The binder covers a surface made of a short stretch of helix, two strands and the nearby loops on its target, a PKD domain-containing protein from Nocardioidaceae.

Target sequence: MTPGLVLTALRRIGLPALEAHTQPADKTLVNFATIFYTDPQPFARTLTLLGRRVQVQARPASYTWHYGDGTSTTTATPGAPYPAKDVTHSYTDAHITVQASVDATYTARFRVGNGGWQDIADTVTITGPGSALRISEATAVLSGDY

The binder is an antibody Fv, and its starting sequence is: VH: QVQLQESGPGLVKPSETLSLTCTVSGFSVSDYNWHWVRQAPGKGLEWLGVIYFNETTRYNTPFTSRLTISVDTSKNQFSLKLSSVTAADTAVYYCAREDDIGALHWGQGTLVTVSS VL: EIVLTQSPDFQSVTPKEKVTITCRASQSVSKNLHWYQQKPDQSPKLLIKHASELESGIPSRFSGSGSGTDFTLTINSLEAEDAATYYCQQDYKYPYTFGQGTKLEIK

Co-folded model of the target and the binder:
Amino acid sequence: MTPGLVLTALRRIGLPALEAHTQPADKTLVNFATIFYTDPQPFARTLTLLGRRVQVQARPASYTWHYGDGTSTTTATPGAPYPAKDVTHSYTDAHITVQASVDATYTARFRVGNGGWQDIADTVTITGPGSALRISEATAVLSGDY
Amino acid sequence: QVQLQESGPGLVKPSETLSLTCTVSGFSVSDYNWHWVRQAPGKGLEWLGVIYFNETTRYNTPFTSRLTISVDTSKNQFSLKLSSVTAADTAVYYCAREDDIGALHWGQGTLVTVSS
Amino acid sequence: EIVLTQSPDFQSVTPKEKVTITCRASQSVSKNLHWYQQKPDQSPKLLIKHASELESGIPSRFSGSGSGTDFTLTINSLEAEDAATYYCQQDYKYPYTFGQGTKLEIK
Repeated sequence: MTPGLVLTALRRIGLPALEAHTQPADKTLVNFATIFYTDPQPFARTLTLLGRRVQVQARPASYTWHYGDGTSTTTATPGAPYPAKDVTHSYTDAHITVQASVDATYTARFRVGNGGWQDIADTVTITGPGSALRISEATAVLSGDY
Repeated sequence: QVQLQESGPGLVKPSETLSLTCTVSGFSVSDYNWHWVRQAPGKGLEWLGVIYFNETTRYNTPFTSRLTISVDTSKNQFSLKLSSVTAADTAVYYCAREDDIGALHWGQGTLVTVSS
Repeated sequence: EIVLTQSPDFQSVTPKEKVTITCRASQSVSKNLHWYQQKPDQSPKLLIKHASELESGIPSRFSGSGSGTDFTLTINSLEAEDAATYYCQQDYKYPYTFGQGTKLEIK
């Protein structure tokens, strides 16, 4: 039983793609620190490979955020909604809609039968779907005219 | 052959805890992921939750405060407890085994009625 | 959560005819969709796994296709024993969800 066989099985099954969420949702302002987060989904499954029972666990180890404006960052955290600010991005162009996404890079381990757990050195990166985000301008509010 | 058999009281009073056990034969309960699904009379299927082979659990959102799934490896069983039941919890309850591609293999089901 | 919408809800069908049932997901579930048959007073039985893989022991008149958001269950030549309710189910994201069901009856 090799790590390569286990990775091939994981690719056939399909590790979860993660959805990028924002606060504010759907729409944000230029130059505003938009919060980004995702909900990582642990993966655990019992497989049959080469006639053997193989238990597999996988989890995201890193997250690559594609902000849809040509920029990206990679974090070890999945972010979190307000009041956390673990992952933020500010847009400089208004009056556009971007497609934001997050790719999950999974690490995995497996065991054969009742044997010990073996780490898989190679990782698997799963591309996330785009989420539309509208970028608008803030309008200045004049004191006394409000 | 591999079989899943639900057991427990068929009648439960409102506000009490519904408790069911799934007895597994043909597989070790510690080797797979196990699910509970229910079906109200004349209605569709509703996923309740899963317990993984490492005993980690996930529950459907409406049940997170009321549902507990657990394993007893010595009896090769896994169990469901649903607290604070109402008539809306009347259903056939199924246990199921998750296979290697994520599909479910179902037990026979047991009707639980919530009534005074 | 991912909503699965089946079509039709109900169909009265003649033996030997081809039957098509669809399942549409509110967002992509890749190929992580399964089909079950449930006869009255019975538990669901797995027919098709991973969109198109026929379960062992299931007659070859059953087939599945699709990926992403649009999936189809086909019964190529309906038999009287195929009168049942059919459900699709996704395991791509928690919570796992089922379609509302499609009831087939024999004319």

All structures and outcomes here are computed predictions, not laboratory measurements. Binder residues are marked HC (heavy chain) or LC (light chain) and numbered sequentially along each chain, without an antibody numbering scheme. Each candidate is built from the best design so far, the incumbent, and compared with it.

The first candidate combines HC D31L, HC F53Y and HC N54I. In the starting design, HC D31 in CDR-H1 forms a salt bridge with target R53 and backbone hydrogen bonds to target T46 and Q55. In CDR-H2, HC F53 lies against target A44, R45, Q55, Q57 and W117, while HC N54 grazes target Q57. Predicted binding strength for this variant is far lower than for the incumbent. No reliable pose emerges. Losing the salt bridge may contribute, but the effects of the mutations cannot be separated.

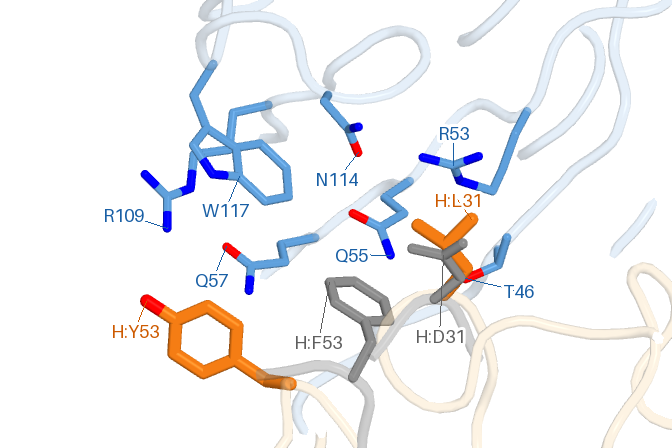
HC F53Y and HC D31L are laid onto the incumbent's pose near target T46, R53, Q55 and W117, with old side chains gray, new ones orange and target residues blue. Throughout, dashed lines are the polar contacts of just the one model drawn; the description keeps to bonds found in a majority of the models.

LC N32Y replaces a CDR-L1 asparagine that hydrogen-bonds to the backbone of target I13, in the helix. With this mutation, the binder is predicted to hold the target far more loosely. The complex cannot be modelled with confidence, but a tyrosine ring is probably too large for a place where a short amide reaches the target's main chain.

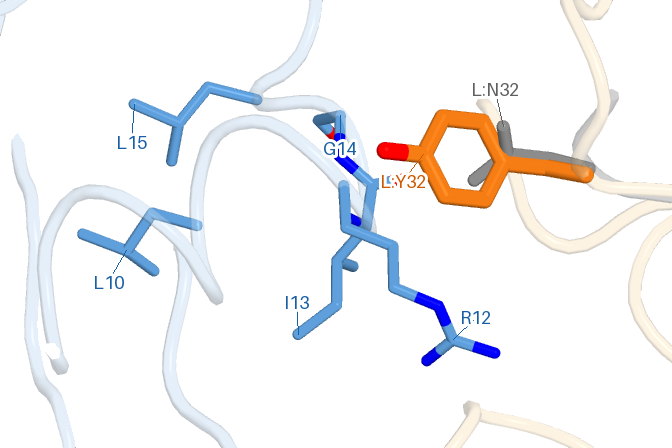
LC N32Y is overlaid on the incumbent's pose beside target R12, I13 and G14.

LC E53W changes the CDR-L2 glutamate that forms a salt bridge with target R12. If it is engineered into this binder, the target is expected to find a much looser partner. There is no dependable pose to inspect, though a bulky, neutral indole presumably cannot replace the charge pairing.

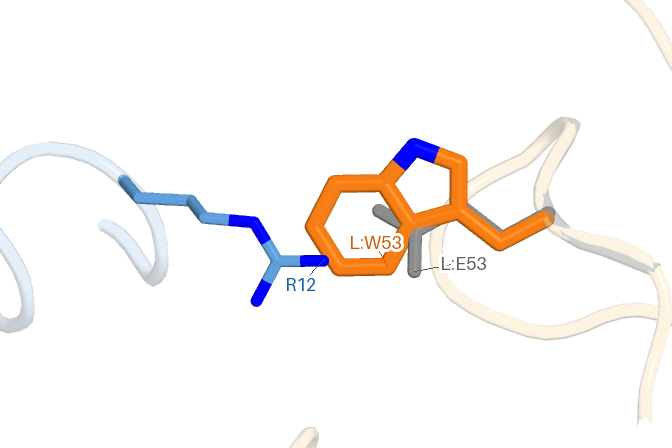
LC E53W is placed on the incumbent's pose next to target R12.

HC N54D puts a carboxylate in place of the CDR-H2 amide that grazes target Q57. In this variant, predicted recognition of the target is better. The aspartate hydrogen-bonds to target Q57, which suggests that a stronger acceptor of the same size suits the glutamine's amide. The mutation is carried forward in the new incumbent.

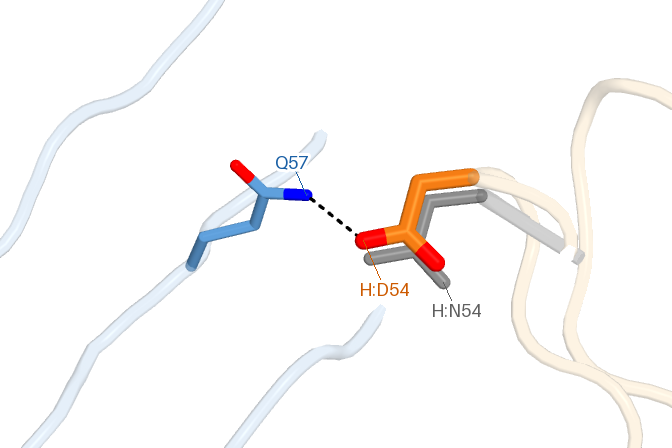
HC N54D is shown with target Q57.

LC D91S, in CDR-L3, exchanges an aspartate that forms a salt bridge with target R45 for serine. Computed binding strength seems higher than for the incumbent. The serine only brushes target R45, but HC E98 now packs against that arginine and HC D100 makes a backbone hydrogen bond to it. HC S30 gains a backbone hydrogen bond to target Q55, while LC H50 loses its packing against target I13. Since the arginine already pairs with HC E98, a small neutral neighbor may let it settle better than another acid does. LC D91S joins HC N54D in the incumbent.

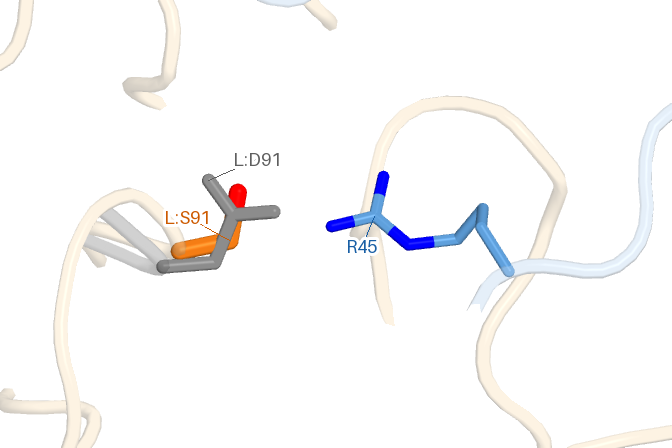
LC D91S is shown with target R45.

HC E98D, HC G102H and LC N32S come together. In CDR-H3, HC E98 packs against target R45 and pairs with its charge, and HC G102 lightly touches the same residue. LC N32 bonds to the backbone of target I13. As for this combination, the binder is predicted to grip far more loosely. Its placement is uncertain. The shortened side chains may fall short of their partners, or the histidine may crowd the arginine.

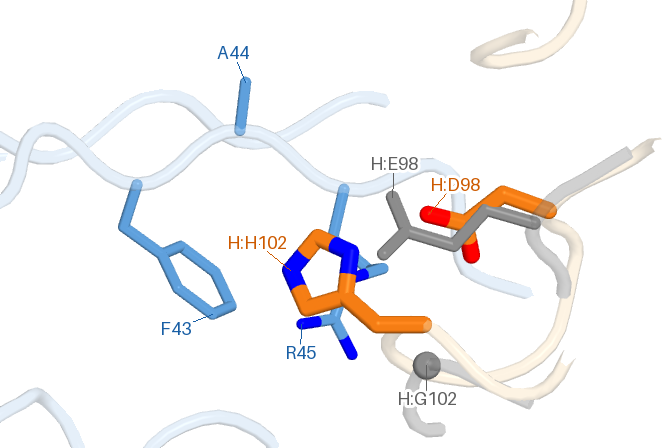
HC G102H and HC E98D are overlaid on the incumbent's pose near target F43, A44 and R45.

Another candidate carries HC E98N, HC I101T and LC S30G. These alter the acidic partner of target R45, a CDR-H3 isoleucine resting on target I13, and a CDR-L1 serine with no lasting contact. If they are built in, the target is expected to find a far looser partner. No trustworthy pose results. The loss of charge and the loss of hydrophobic surface are both plausible causes.

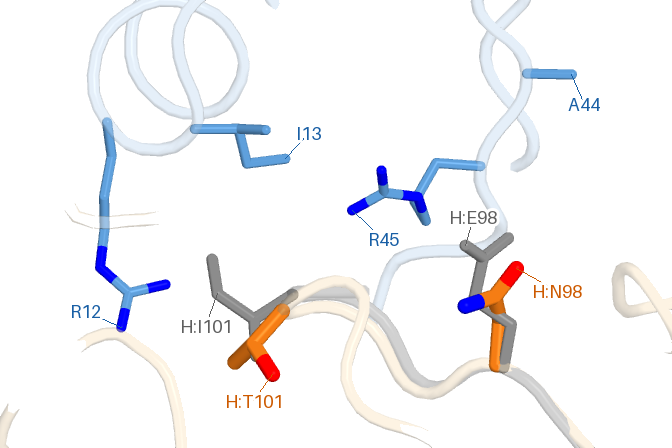
HC I101T and HC E98N are laid onto the incumbent's pose with target R12, I13, A44 and R45.

HC N33D, HC R58A and HC E98Q span the heavy-chain CDRs. HC N33 hydrogen-bonds to the backbone of target A44. HC R58 forms a salt bridge with target D39 and bonds to the backbone of target P40, and HC E98 pairs with target R45. In this variant, modelled recognition is far poorer, and the binding geometry is unresolved. Every candidate that changes HC E98 fares badly, which hints that its salt bridge matters, although none changes it alone.

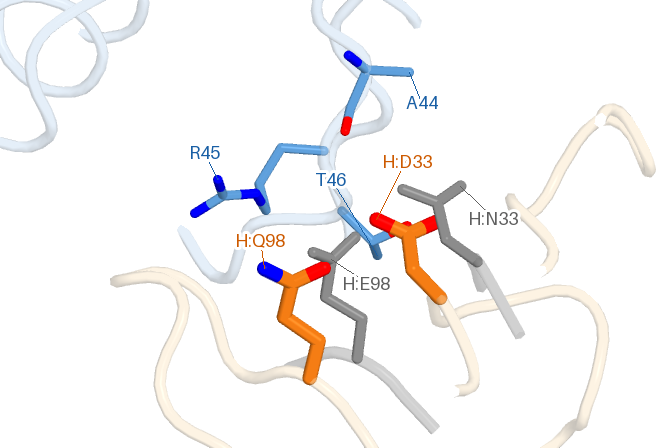
HC E98Q and HC N33D are shown with target A44, R45 and T46.

HC D100T alters a CDR-H3 aspartate that lies against target L47 and makes a backbone hydrogen bond to target R45. Predicted binding strength is far lower than for the incumbent. Threonine keeps those contacts, yet HC I101 no longer packs against target I13, and LC Q27 loses a hydrogen bond to target E19. The branched, uncharged side chain may reshape the loop, so that the cost appears elsewhere in the interface.

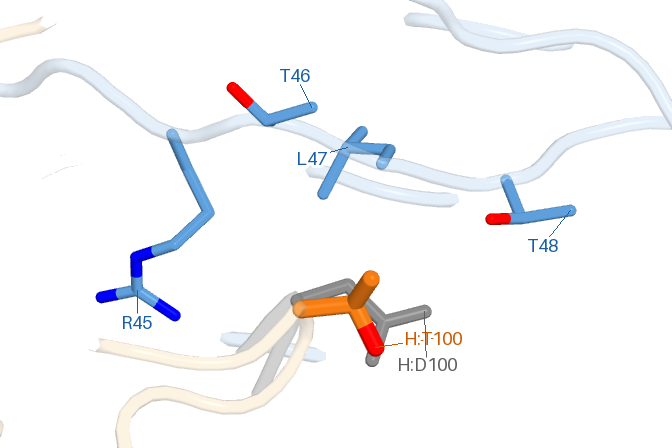
HC D100T is shown beside target R45, T46, L47 and T48.

HC Y52L swaps a CDR-H2 tyrosine resting on target A44 for leucine. With this mutation, the binder is predicted to hold the target about as tightly as the incumbent does. Leucine still covers the alanine, so the ring seems dispensable. LC Y96 and the backbone of LC S91 gain hydrogen bonds to target R45 without evident benefit, and the incumbent stays.

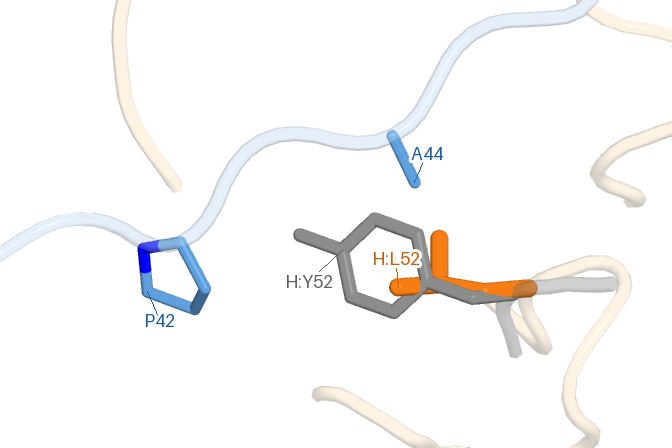
HC Y52L is shown with target P42 and A44.

HC R58T replaces the CDR-H2 arginine that reaches target D39 and P40. If it is engineered in, the target is expected to find an essentially unchanged partner. Threonine makes no persistent contact, and LC K93 loses its packing against target Q41. The arginine's salt bridge may be worth little, as often happens when water competes for the charges. The mutation is not kept.

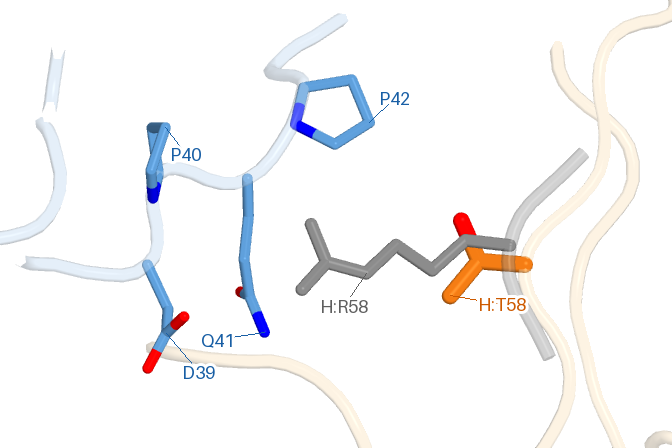
HC R58T is shown near target D39, P40, Q41 and P42.

LC Y96I changes a CDR-L3 tyrosine that only skims target R45. In this variant, predicted recognition remains about the same. Isoleucine has no stable contact with the target. The backbone hydrogen bonds from HC S30 and HC D100 disappear, as does the packing of HC I101 against target I13. The contacts do not explain why these losses are tolerated, and they caution against blaming the HC D100T result on that packing alone. The incumbent stands.

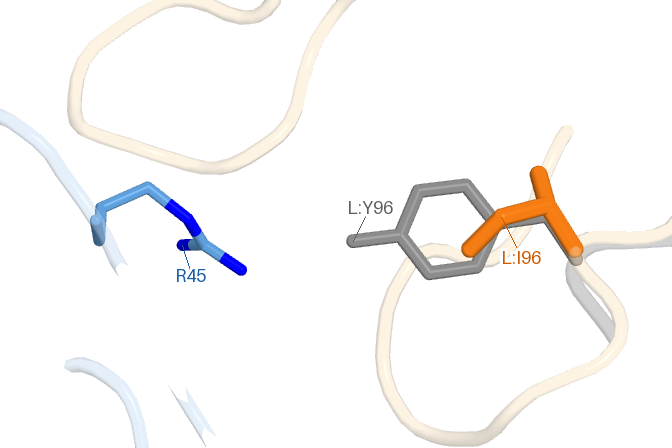
LC Y96I is shown with target R45.

HC Y32H, HC Y52L and HC R58Y are tried as a set. In the incumbent, HC Y32 in CDR-H1 leans on target T46, HC Y52 covers target A44, and HC R58 engages target D39 and P40. Computed binding strength for the variant seems higher than for the incumbent. The histidine stays against target T46, the leucine just reaches target A44, and the new tyrosine brushes target Q41 and P42. LC Y94 takes over from LC K93 in packing against target Q41, while LC Y96 and the backbone of LC S91 gain hydrogen bonds to target R45.

Those bonds also appear with HC Y52L alone, so they are unlikely to be the whole explanation. The set may fit better along the target loop around Q41, but no single mutation can take the credit. All three are carried forward.

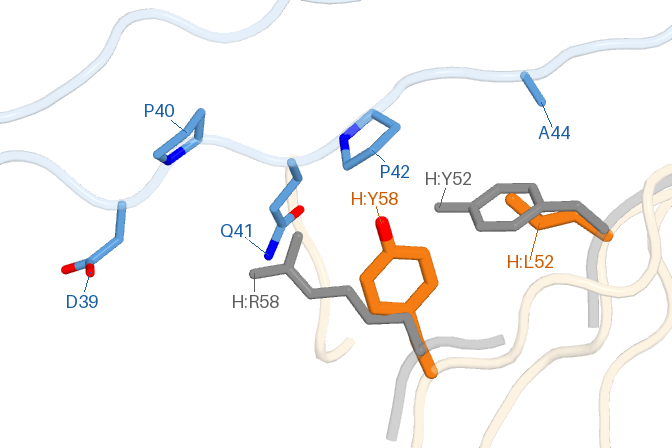
HC R58Y and HC Y52L are shown with target D39, P40, Q41, P42 and A44.

HC F53I replaces the CDR-H2 ring that spans target A44, R45, Q55, Q57 and W117. With this change, the binder is predicted to bind more loosely. Isoleucine reaches only target A44 and Q55. HC H32 comes away from target T46 and LC H50 loses its bond to the backbone of target R12, although HC L52 gains packing against target P42 and HC Y58 a hydrogen bond to target D39. A flat ring probably covers this broad patch better than a compact, branched side chain. The phenylalanine stays.

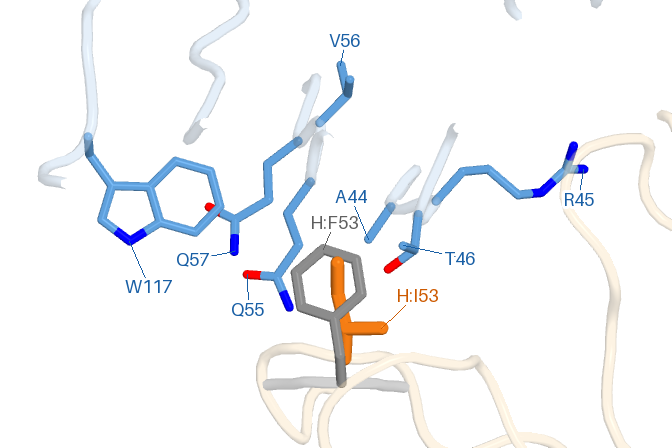
HC F53I is shown among target A44, R45, Q55, Q57 and W117.

LC S91W changes the CDR-L3 serine whose backbone now hydrogen-bonds to target R45. If it is introduced, the target is expected to find a far looser partner. Tryptophan presses against target I13 and R45, while HC I101 loses its packing on the former, and the packing of HC E98 and the backbone bond of HC D100 to the latter disappear. The indole seems to displace CDR-H3, consistent with this position needing a small, neutral residue. The serine is retained.

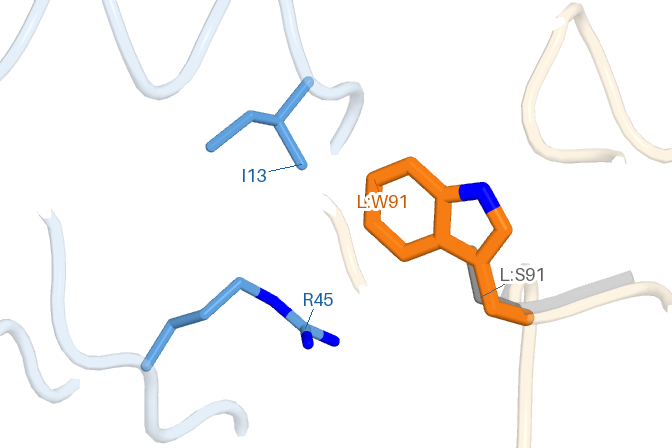
LC S91W is shown with target I13 and R45.

The best design overall carries HC Y32H, HC Y52L, HC N54D, HC R58Y and LC D91S. It is predicted to bind far better than the starting design, and its interface is modelled with confidence.

Final sequence: VH: QVQLQESGPGLVKPSETLSLTCTVSGFSVSDHNWHWVRQAPGKGLEWLGVILFDETTYYNTPFTSRLTISVDTSKNQFSLKLSSVTAADTAVYYCAREDDIGALHWGQGTLVTVSS VL: EIVLTQSPDFQSVTPKEKVTITCRASQSVSKNLHWYQQKPDQSPKLLIKHASELESGIPSRFSGSGSGTDFTLTINSLEAEDAATYYCQQSYKYPYTFGQGTKLEIK

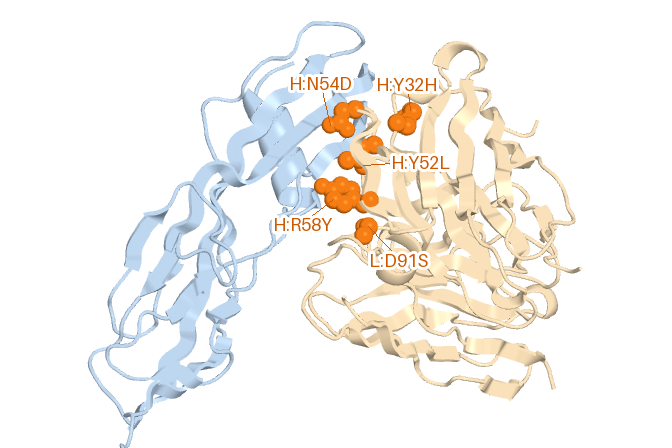
The whole final complex shows the target in pale blue and the binder in pale orange, with side chains that differ from the start as orange spheres.

Against this target, the predictions favor a binder organized around target R45: glutamate at HC 98 to pair with its charge, aspartate at HC 100 alongside, and a small neutral residue at LC 91 to leave room. On the strands, they favor phenylalanine at HC 53 for broad packing and aspartate at HC 54 to bond with target Q57. At the helix, they favor a short amide at LC 32 and an acid at LC 53 facing target R12. HC D31, HC N33 and HC I101 also look worth keeping, though, like HC E98, they are changed only in combinations.

HC 52, HC 58 and LC 96 tolerate the single substitutions tried, and histidine, leucine and tyrosine at HC 32, HC 52 and HC 58 are favored as a set. The predictions argue against large aromatics at LC 32, LC 53 or LC 91, against threonine at HC 100, and against giving up the ring at HC 53.